# Shaping a nanobody against an OmpR/PhoB-type domain

The target was an OmpR/PhoB-type domain-containing protein from the Terrabacteria group.

Target sequence: MTFKDLTLNLATYQATVGSAPIDLTYMEYELLRFFVTNSGRVWSREQLLSRVWGYDYFGGARTVDVHVRRLRAKLGEERASWIATVRSVGYRFG

Starting nanobody (both chains numbered sequentially): QVQLQESGGGLVQAGGSLRLSCAASGSISNIIHMGWYRQAPGKQREFVAISLPDKNKVAGSVKGRFTISRDNAKNTVYLQMNSLEPEDTAVYYCNVFVDEYEYWGQGTQVTVSA

The predicted pose of the binder on its target:
């Protein structure tokens, strides 16, 4: 699975950008995979929590924000913009 | 504050079994997920297993040999490791996510001899 210079290995749960590995936790990997698979769509924090974590009650919205922040940092400054904040709605990839 | 206490590591012969435990204590409000990672010397840390609210997942390299389970009443996650192989030798780390905070255990050595 690829998006620009990002590669996701679906068998190993590993990710690379420009051939360099990025050290993702399982949930960071799964969130990124969900975004790549649904590129261009806008997702609320509640939708992301339900779809990615299988979890749909209290405390969860902040969990999503934390993982988005970590993904942006691990992707690096030039690629962090791939995950866009849609103010008052949630997040979009692409 | 959340504290993690890992146990169950050690030395075992190939083909043997170990059970790791990780008990979370302290100000525990809402555990989102609990899991295990491992790191062998000179290698990148790798995912082993995770317990989510609606499912569990193990890495492909340990599927059929390792099982993750959770006791929610005790806030404890377990990793049952069967049919151990020398390549499973590593420091195993418990990972727990509570609300918006992530916690890592200190690590427990697992050594599998031929």
């Amino acid at each position: 699975m690829t998006f620009k210079d990002l590669t996701l290995n679906l068998a190993t749960y590993q990710a690379t950008v420009g051939s360099a590995p990025i050290d993702l936790t399982y949930m960071e990997y799964e969130l990124l995979r969900f975004f790549v698979t649904n590129s261009g769509r806008v997702w609320s924090r509640e939708q992301l929590l339900s779809r990615v974590w299988g979890y749909d009650y209290f405390g969860g919205a902040r969990t999503v924000d934390v993982h988005v922040r970590r993904l942006r940092a691990k992707l690096g400054e030039e690629r962090a913009s791939w995950i866009a904040t849609v103010r008052s709605v949630g997040y979009r990839f692409g | 504050q959340v504290q993690l206490q890992e146990s169950g590591g050690g030395l075992v012969q190939a083909g043997g079994s170990l059970r790791l435990s990780c008990a979370a204590s302290g100000s525990i409000s809402n555990i989102i997920h609990m899991g295990w990672y491992r790191q062998a010397p000179g290698k990148q840390r790798e995912f082993v297993a995770i317990s989510l609210p609606d499912k569990n997942k193990v890495a492909g390299s340990v599927k059929g040999r390792f099982t993750i389970s959770r006791d929610n009443a005790k806030n404890t996650v377990y990793l049952q490791m069967n049919s151990l192989e020398p390549e499973d030798t590593a420091v195993y780390y418990c990972n727990v996510f509570v609300d918006e905070y992530e916690y890592w255990g200190q690590g427990t050595q697992v050594t599998v001899s031929a």

All structures and binding outcomes here were computed predictions, not measurements.

## The three CDRs and the target's helices

The first candidate was H33W+P53M+F97N. The binder's H33 had rested on target M27, P53 on target Y55, and F97 on target T63, V66 and H67. Predicted affinity decreased. W33 reached further across the target and M53 kept Y55, but N97 held nothing steadily. A small polar side chain probably covered that helix poorly.

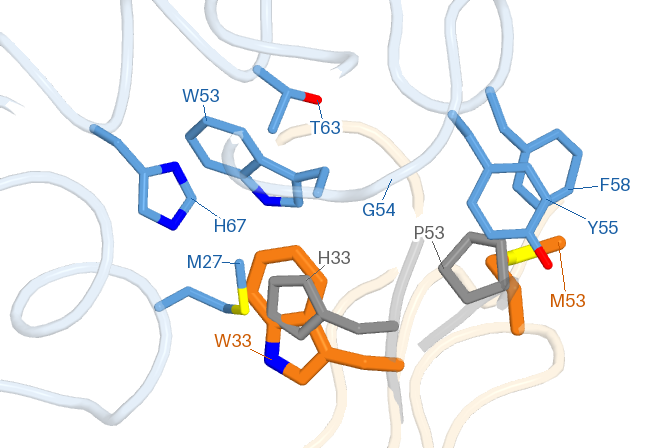
H33W and P53M near target M27, W53 and Y55, with old side chains gray, new ones orange and target residues blue. Each close-up shows one of several predicted models, with close polar atoms joined by dashes; the text goes by what most predictions agree on, which may be fewer bonds.

Next came L52M+K57Y+E100V+E102S. Binder L52 had touched target M27, K57 had hydrogen-bonded to target Y13, and E100 and E102 had paired with target R62 and R70. This lowered predicted affinity. The hydrogen bond and both salt bridges disappeared, which likely outweighed the new contact between binder M52 and target W53.

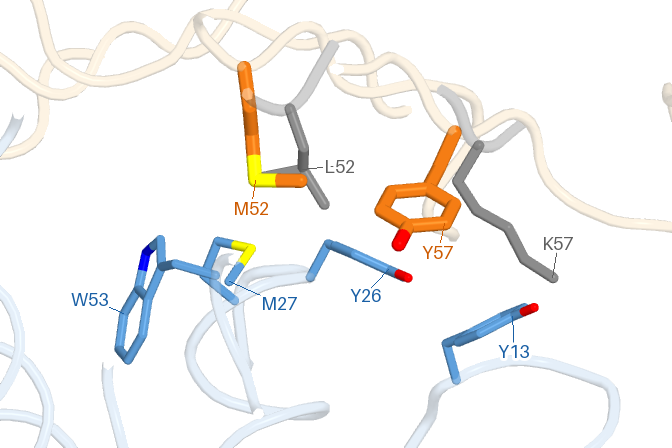
L52M and K57Y with target Y13, Y26, M27 and W53.

N30W+I50V+K57Y+F97L altered the binder's hydrogen bonds to target Y55 (from N30) and Y13 (from K57), along with I50's packing on target Y26 and M27 and F97's helix contact. Predicted affinity fell sharply. No reliable complex emerged, so the cause could not be traced.

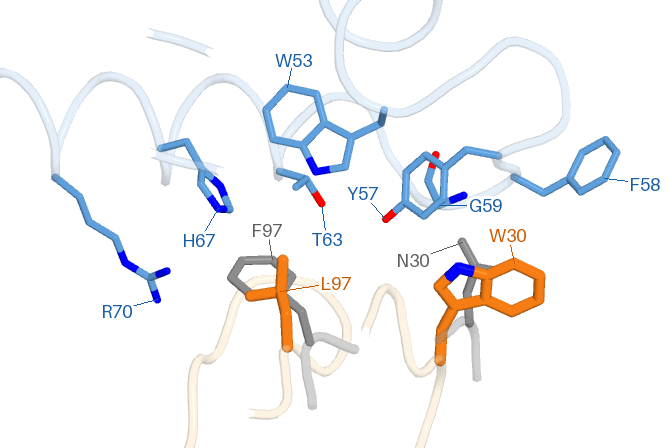
N30W and F97L near target W53, Y57, T63 and H67.

In N30S+I50P+D54N, binder N30 and I50 changed again, alongside D54, which had lain against target G54. A large decrease in predicted affinity followed. S30 had no stable partner, P50 lost target M27, and N54 only grazed G54. Binder K57 also lost its bond to Y13, so proline may have distorted the strand leading into CDR2.

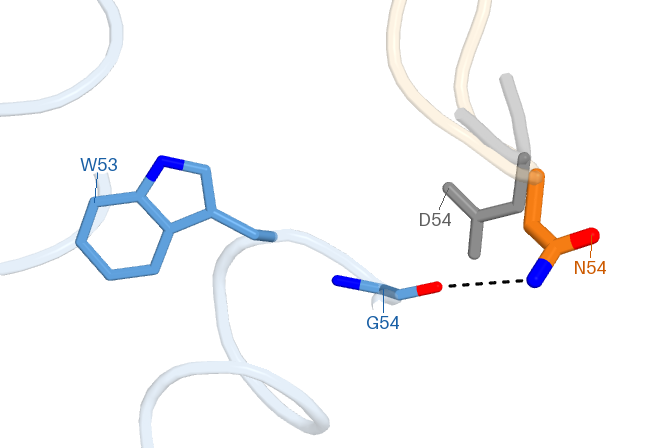
D54N beside target W53 and G54.

N30F+P53H+E102A replaced the binder's N30 and P53, both on target Y55, and E102, the partner of target R70. Predicted affinity dropped steeply, and the binding mode was too uncertain to interpret. Alanine could not have kept the salt bridge, though its share of the loss was unknown.

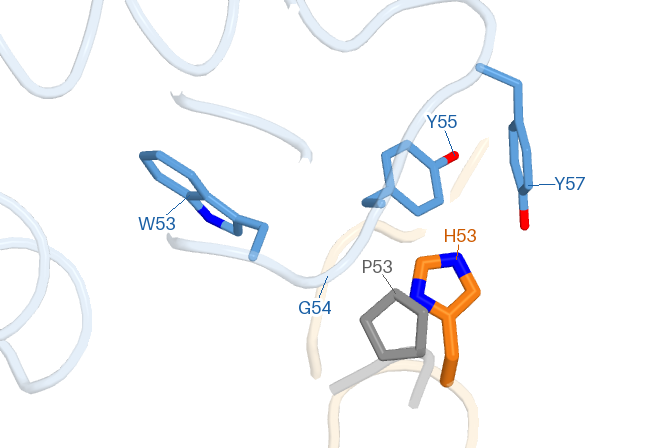
P53H, overlaid on the earlier design's pose, near target G54, Y55 and Y57.

N30G+K57T+F97Y+E102R changed binder residues that had met target Y55, Y13, the T63–H67 helix and R70, respectively. The decrease in predicted affinity was large, with no dependable pose. Placing an arginine opposite target R70 may have contributed by turning attraction into repulsion.

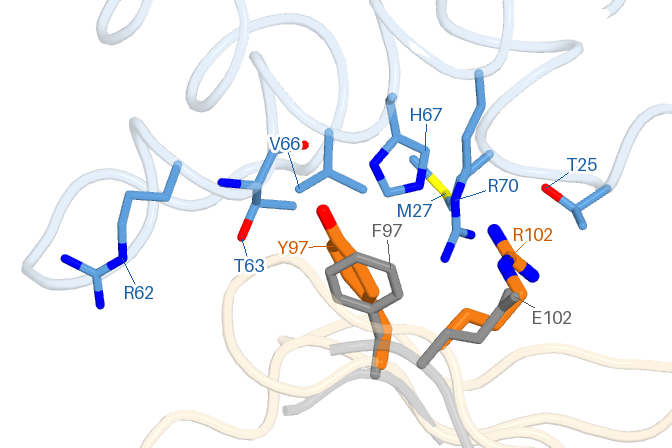
F97Y and E102R, overlaid on the earlier design's pose, near target T63, H67 and R70.

## CDR2 and the loop around target G54

I32W+L52Y+D54T changed the binder's contacts with target Y55, M27 and G54, respectively. Predicted affinity went down. W32 moved to target T63, Y52 added target W53, and T54 shifted to target D56. Binder N30 and P53 both let go of Y55, suggesting that the bulkier rings disturbed the fit against this loop.

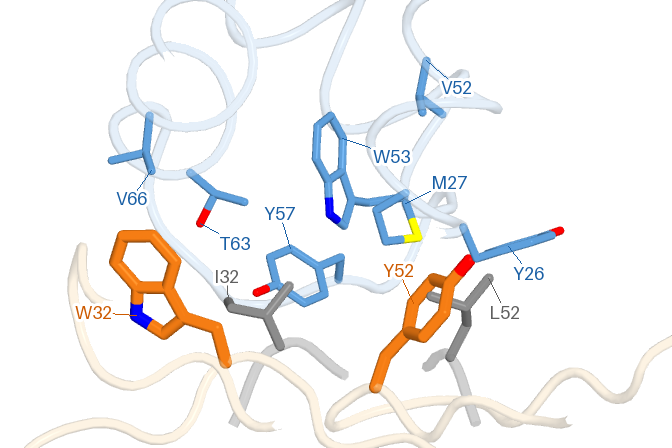
I32W and L52Y among target M27, W53, Y57 and T63.

With D54R+F97L+E100G, the binder positions involved had touched target G54, the T63–H67 helix and R62. The result was a decrease in predicted affinity. R54 gained a salt bridge to target D56, but L97 retained only T63 and G100 could not pair with R62. The new charge pair apparently did not repay those losses.

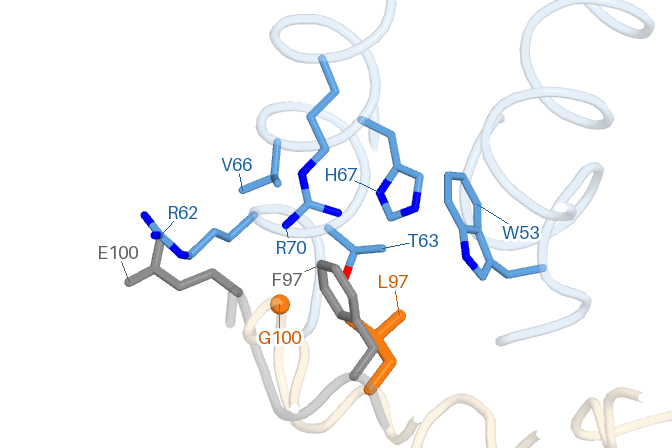
F97L and E100G facing target R62, T63, V66 and H67.

K55R changed a single binder residue that had made no lasting target contact. Predicted affinity increased, and this became the working design. R55 hydrogen-bonded to the backbone of target V52, while binder I32 gained target T63 and P53 gained target G54. Arginine's longer reach and extra hydrogen-bond donors probably let it catch a backbone carbonyl and settle the neighboring loops.

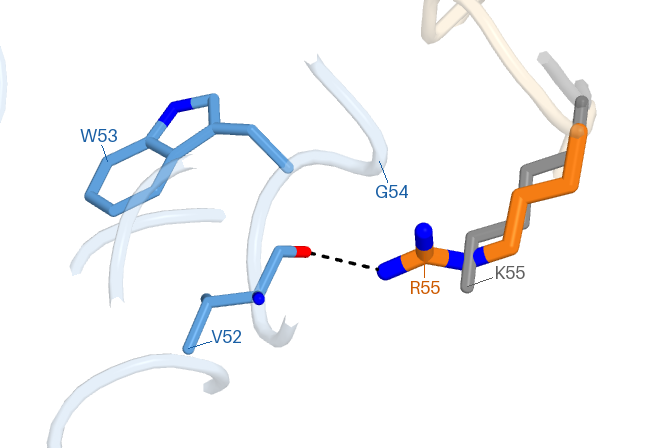
K55R beside target V52, W53 and G54.

## Contacts near target R70 and M27

E102Y, added to that design, replaced the binder glutamate that had packed and paired with target R70. Predicted affinity decreased greatly, and no trustworthy pose was found. In this setting, tyrosine apparently could not make up for the salt bridge.

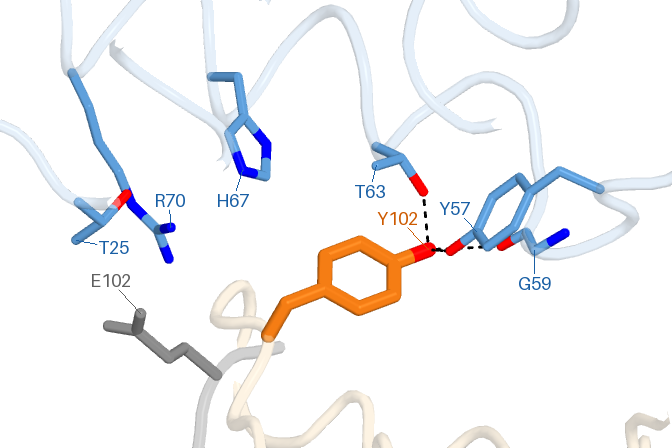
E102Y near target T25, H67 and R70.

L52I swapped the binder leucine on target M27 for its isomer. Predicted affinity declined. I52 still touched M27, but neighboring binder P53 lost target G54. Isoleucine branches closer to the backbone, which may have nudged CDR2 out of place.

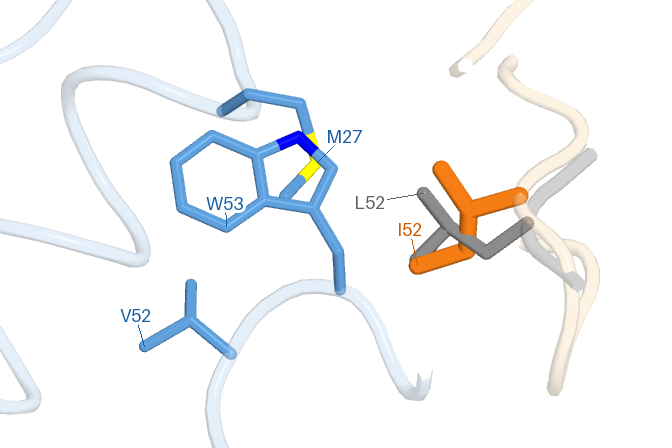
L52I with target M27, V52 and W53.

## The binder loops around target Y55 and T63

I50D+P53R+D54L involved binder I50, on target Y26 and M27, and P53 and D54, on the target's G54–Y55 stretch. Predicted affinity was much lower, without a credible complex. Burying an aspartate against tyrosine and methionine was one plausible cost.

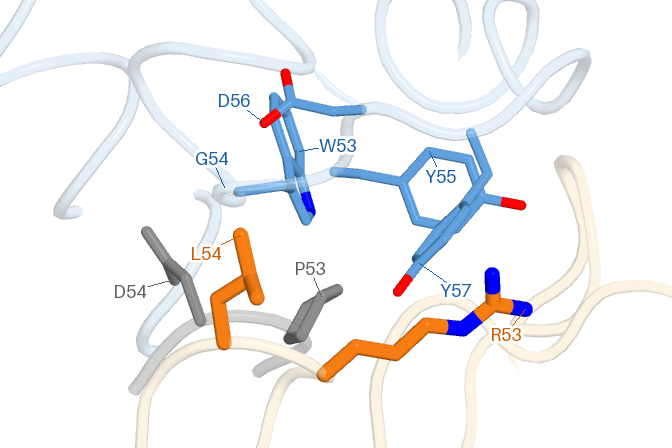
P53R and D54L, overlaid on the earlier design's pose, near target G54, Y55 and D56.

Before I32Y+D54I+R55Q+K57D, binder I32 had touched target W53, Y55 and T63, while D54, R55 and K57 had met target G54, V52 and Y13, respectively. The mutations caused a large fall in predicted affinity. Y32 bonded to Y55 through its backbone, and binder D57 bonded to target Y13 and Y26. However, Q55 lost the V52 backbone bond, which may have loosened CDR2.

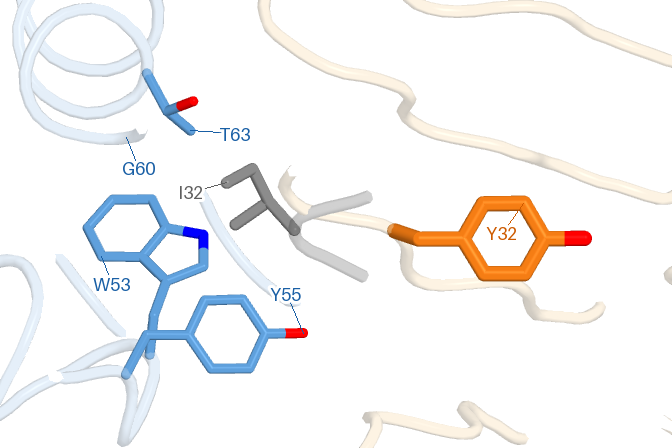
I32Y near target W53, Y55 and T63.

A59Y+F97H+D99H changed binder A59, which had brushed target Y13, F97 on the helix, and D99, whose backbone had bonded to target T63. Predicted affinity decreased substantially. Y59 reached target T12, but both histidines only skimmed the helix, and CDR1 lost its hold on target Y55. Weaker helix coverage was a likely contributor.

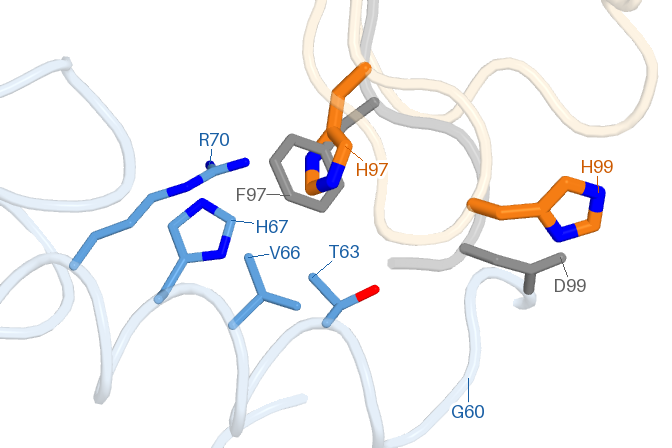
F97H and D99H opposite target T63, V66 and H67.

## Target H67 and the neighboring loop

N30S+H33Y+D54T+E102Y replaced the binder's contacts with target Y55, M27, G54 and R70, respectively. Predicted affinity rose, and all four mutations entered the working design. The pose shifted: Y33 and Y102 both hydrogen-bonded to target H67, and Y102 also bonded to target T25 while lying against R70. T54 bonded to target D56, S30 had no steady partner, and binder Q44 and R45 reached target Q14.

E102Y alone had sharply lowered predicted affinity, so its value seemed to depend on its companions. Perhaps the two tyrosines supported the new pose together, though no candidate tested just that pair.

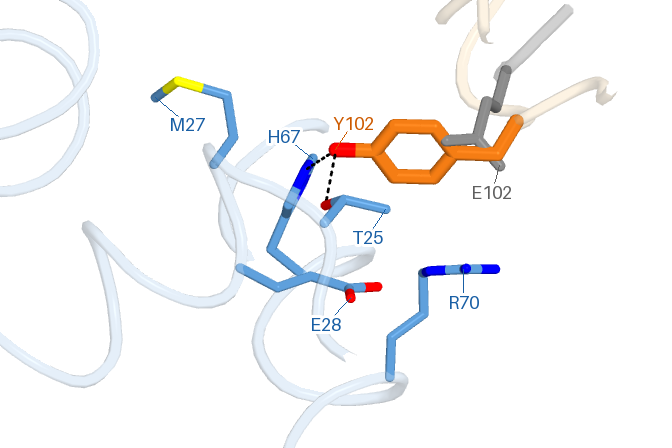
E102Y with target T25, H67 and R70.

Y33F+F97I+Y102A then changed all three binder rings that had touched target H67. Predicted affinity plunged, leaving no reliable pose to inspect. Both hydroxyls and much of the aromatic surface were gone, consistent with this cluster anchoring the complex.

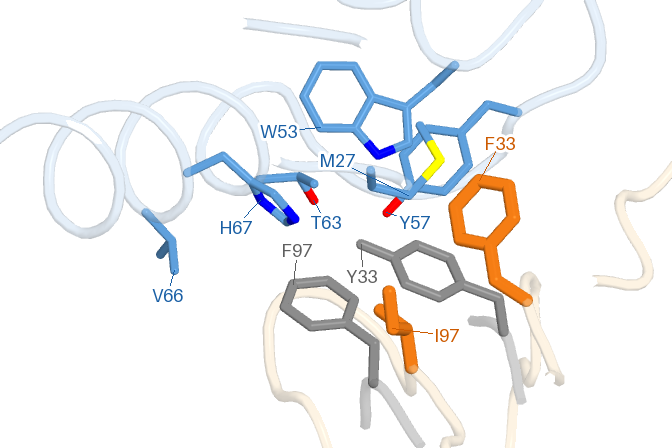
Y33F and F97I near target M27, T63, V66 and H67.

Y33W+P53K+R55L+Y102Q replaced the same two tyrosines, plus binder P53, now on target F58, and R55, now bonded to the backbone of target W53. Again predicted affinity decreased sharply, and the placement was uncertain. Tryptophan and glutamine can form hydrogen bonds, but perhaps not with the geometry H67 required, and leucine could not reproduce R55's bond.

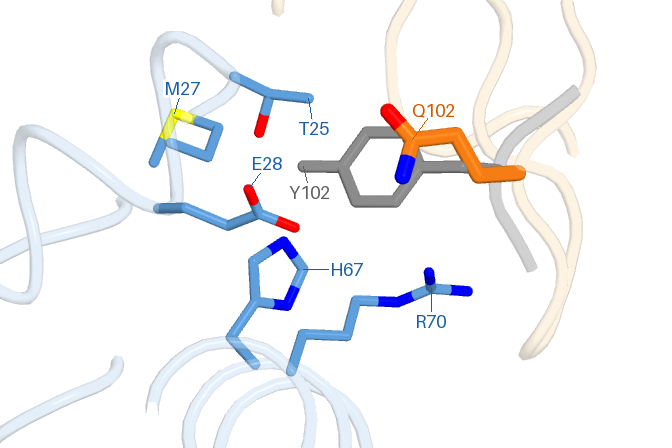
Y102Q near target T25, H67 and R70.

I32E+P53S+Y101S changed binder I32, which had rested on target Y57 and F58, P53, also on F58, and Y101, which had lacked a stable contact. Predicted affinity increased, and the mutations were kept. E32 hydrogen-bonded to target Y57, S53 lay against target D56, and S101 remained free. Binder Y33 gained a bond to target W53, and L52 packed on target W53 and Y57. Polar side chains may have let this loop nestle closer, though no mutation could be credited individually.

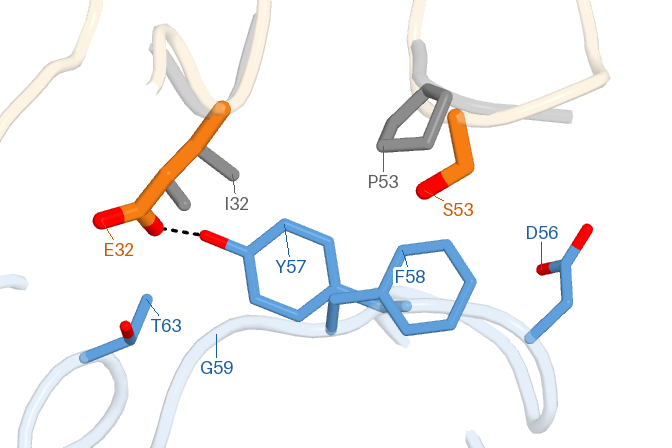
I32E and P53S beside target D56, Y57 and F58.

## What this target wants from a binder

The best design carried N30S+I32E+H33Y+P53S+D54T+K55R+Y101S+E102Y. Its modelled interface was confident, and its predicted affinity was far above that of the start.

Final sequence: QVQLQESGGGLVQAGGSLRLSCAASGSISSIEYMGWYRQAPGKQREFVAISLSTRNKVAGSVKGRFTISRDNAKNTVYLQMNSLEPEDTAVYYCNVFVDESYYWGQGTQVTVSA

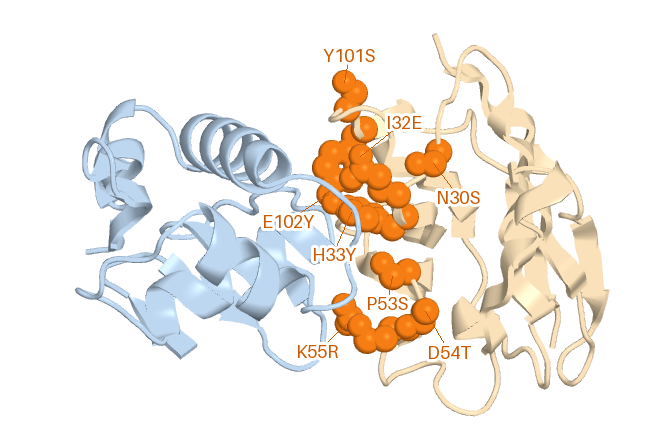
The final complex, with the target pale blue, the binder pale orange and the changed side chains as orange spheres.

The predictions favored aromatic rings around target H67: tyrosines at binder positions 33 and 102 to supply hydrogen bonds, and F97 to cover target T63 and V66. Along the target's W53–Y57 stretch, they favored polar partners, with binder R55 bonding to the backbone and pairing with D56, T54 also bonding to D56, and E32 meeting Y57. Only K55R was shown to help on its own.

The remaining interface combined nonpolar packing with well-placed charges. Binder F47, I50 and L52 covered target Y13, Y26 and M27, binder K57 bonded to Y13, and Y37 and Q44 bonded to the target backbone. Salt bridges joined binder R45 to target D23 and binder E100 to target R62.

The predictions disfavored isoleucine at binder position 52, and tyrosine at 102 without its accompanying changes. Every candidate that replaced binder I50, K57, F97 or E100 also lost predicted affinity, although always alongside other mutations.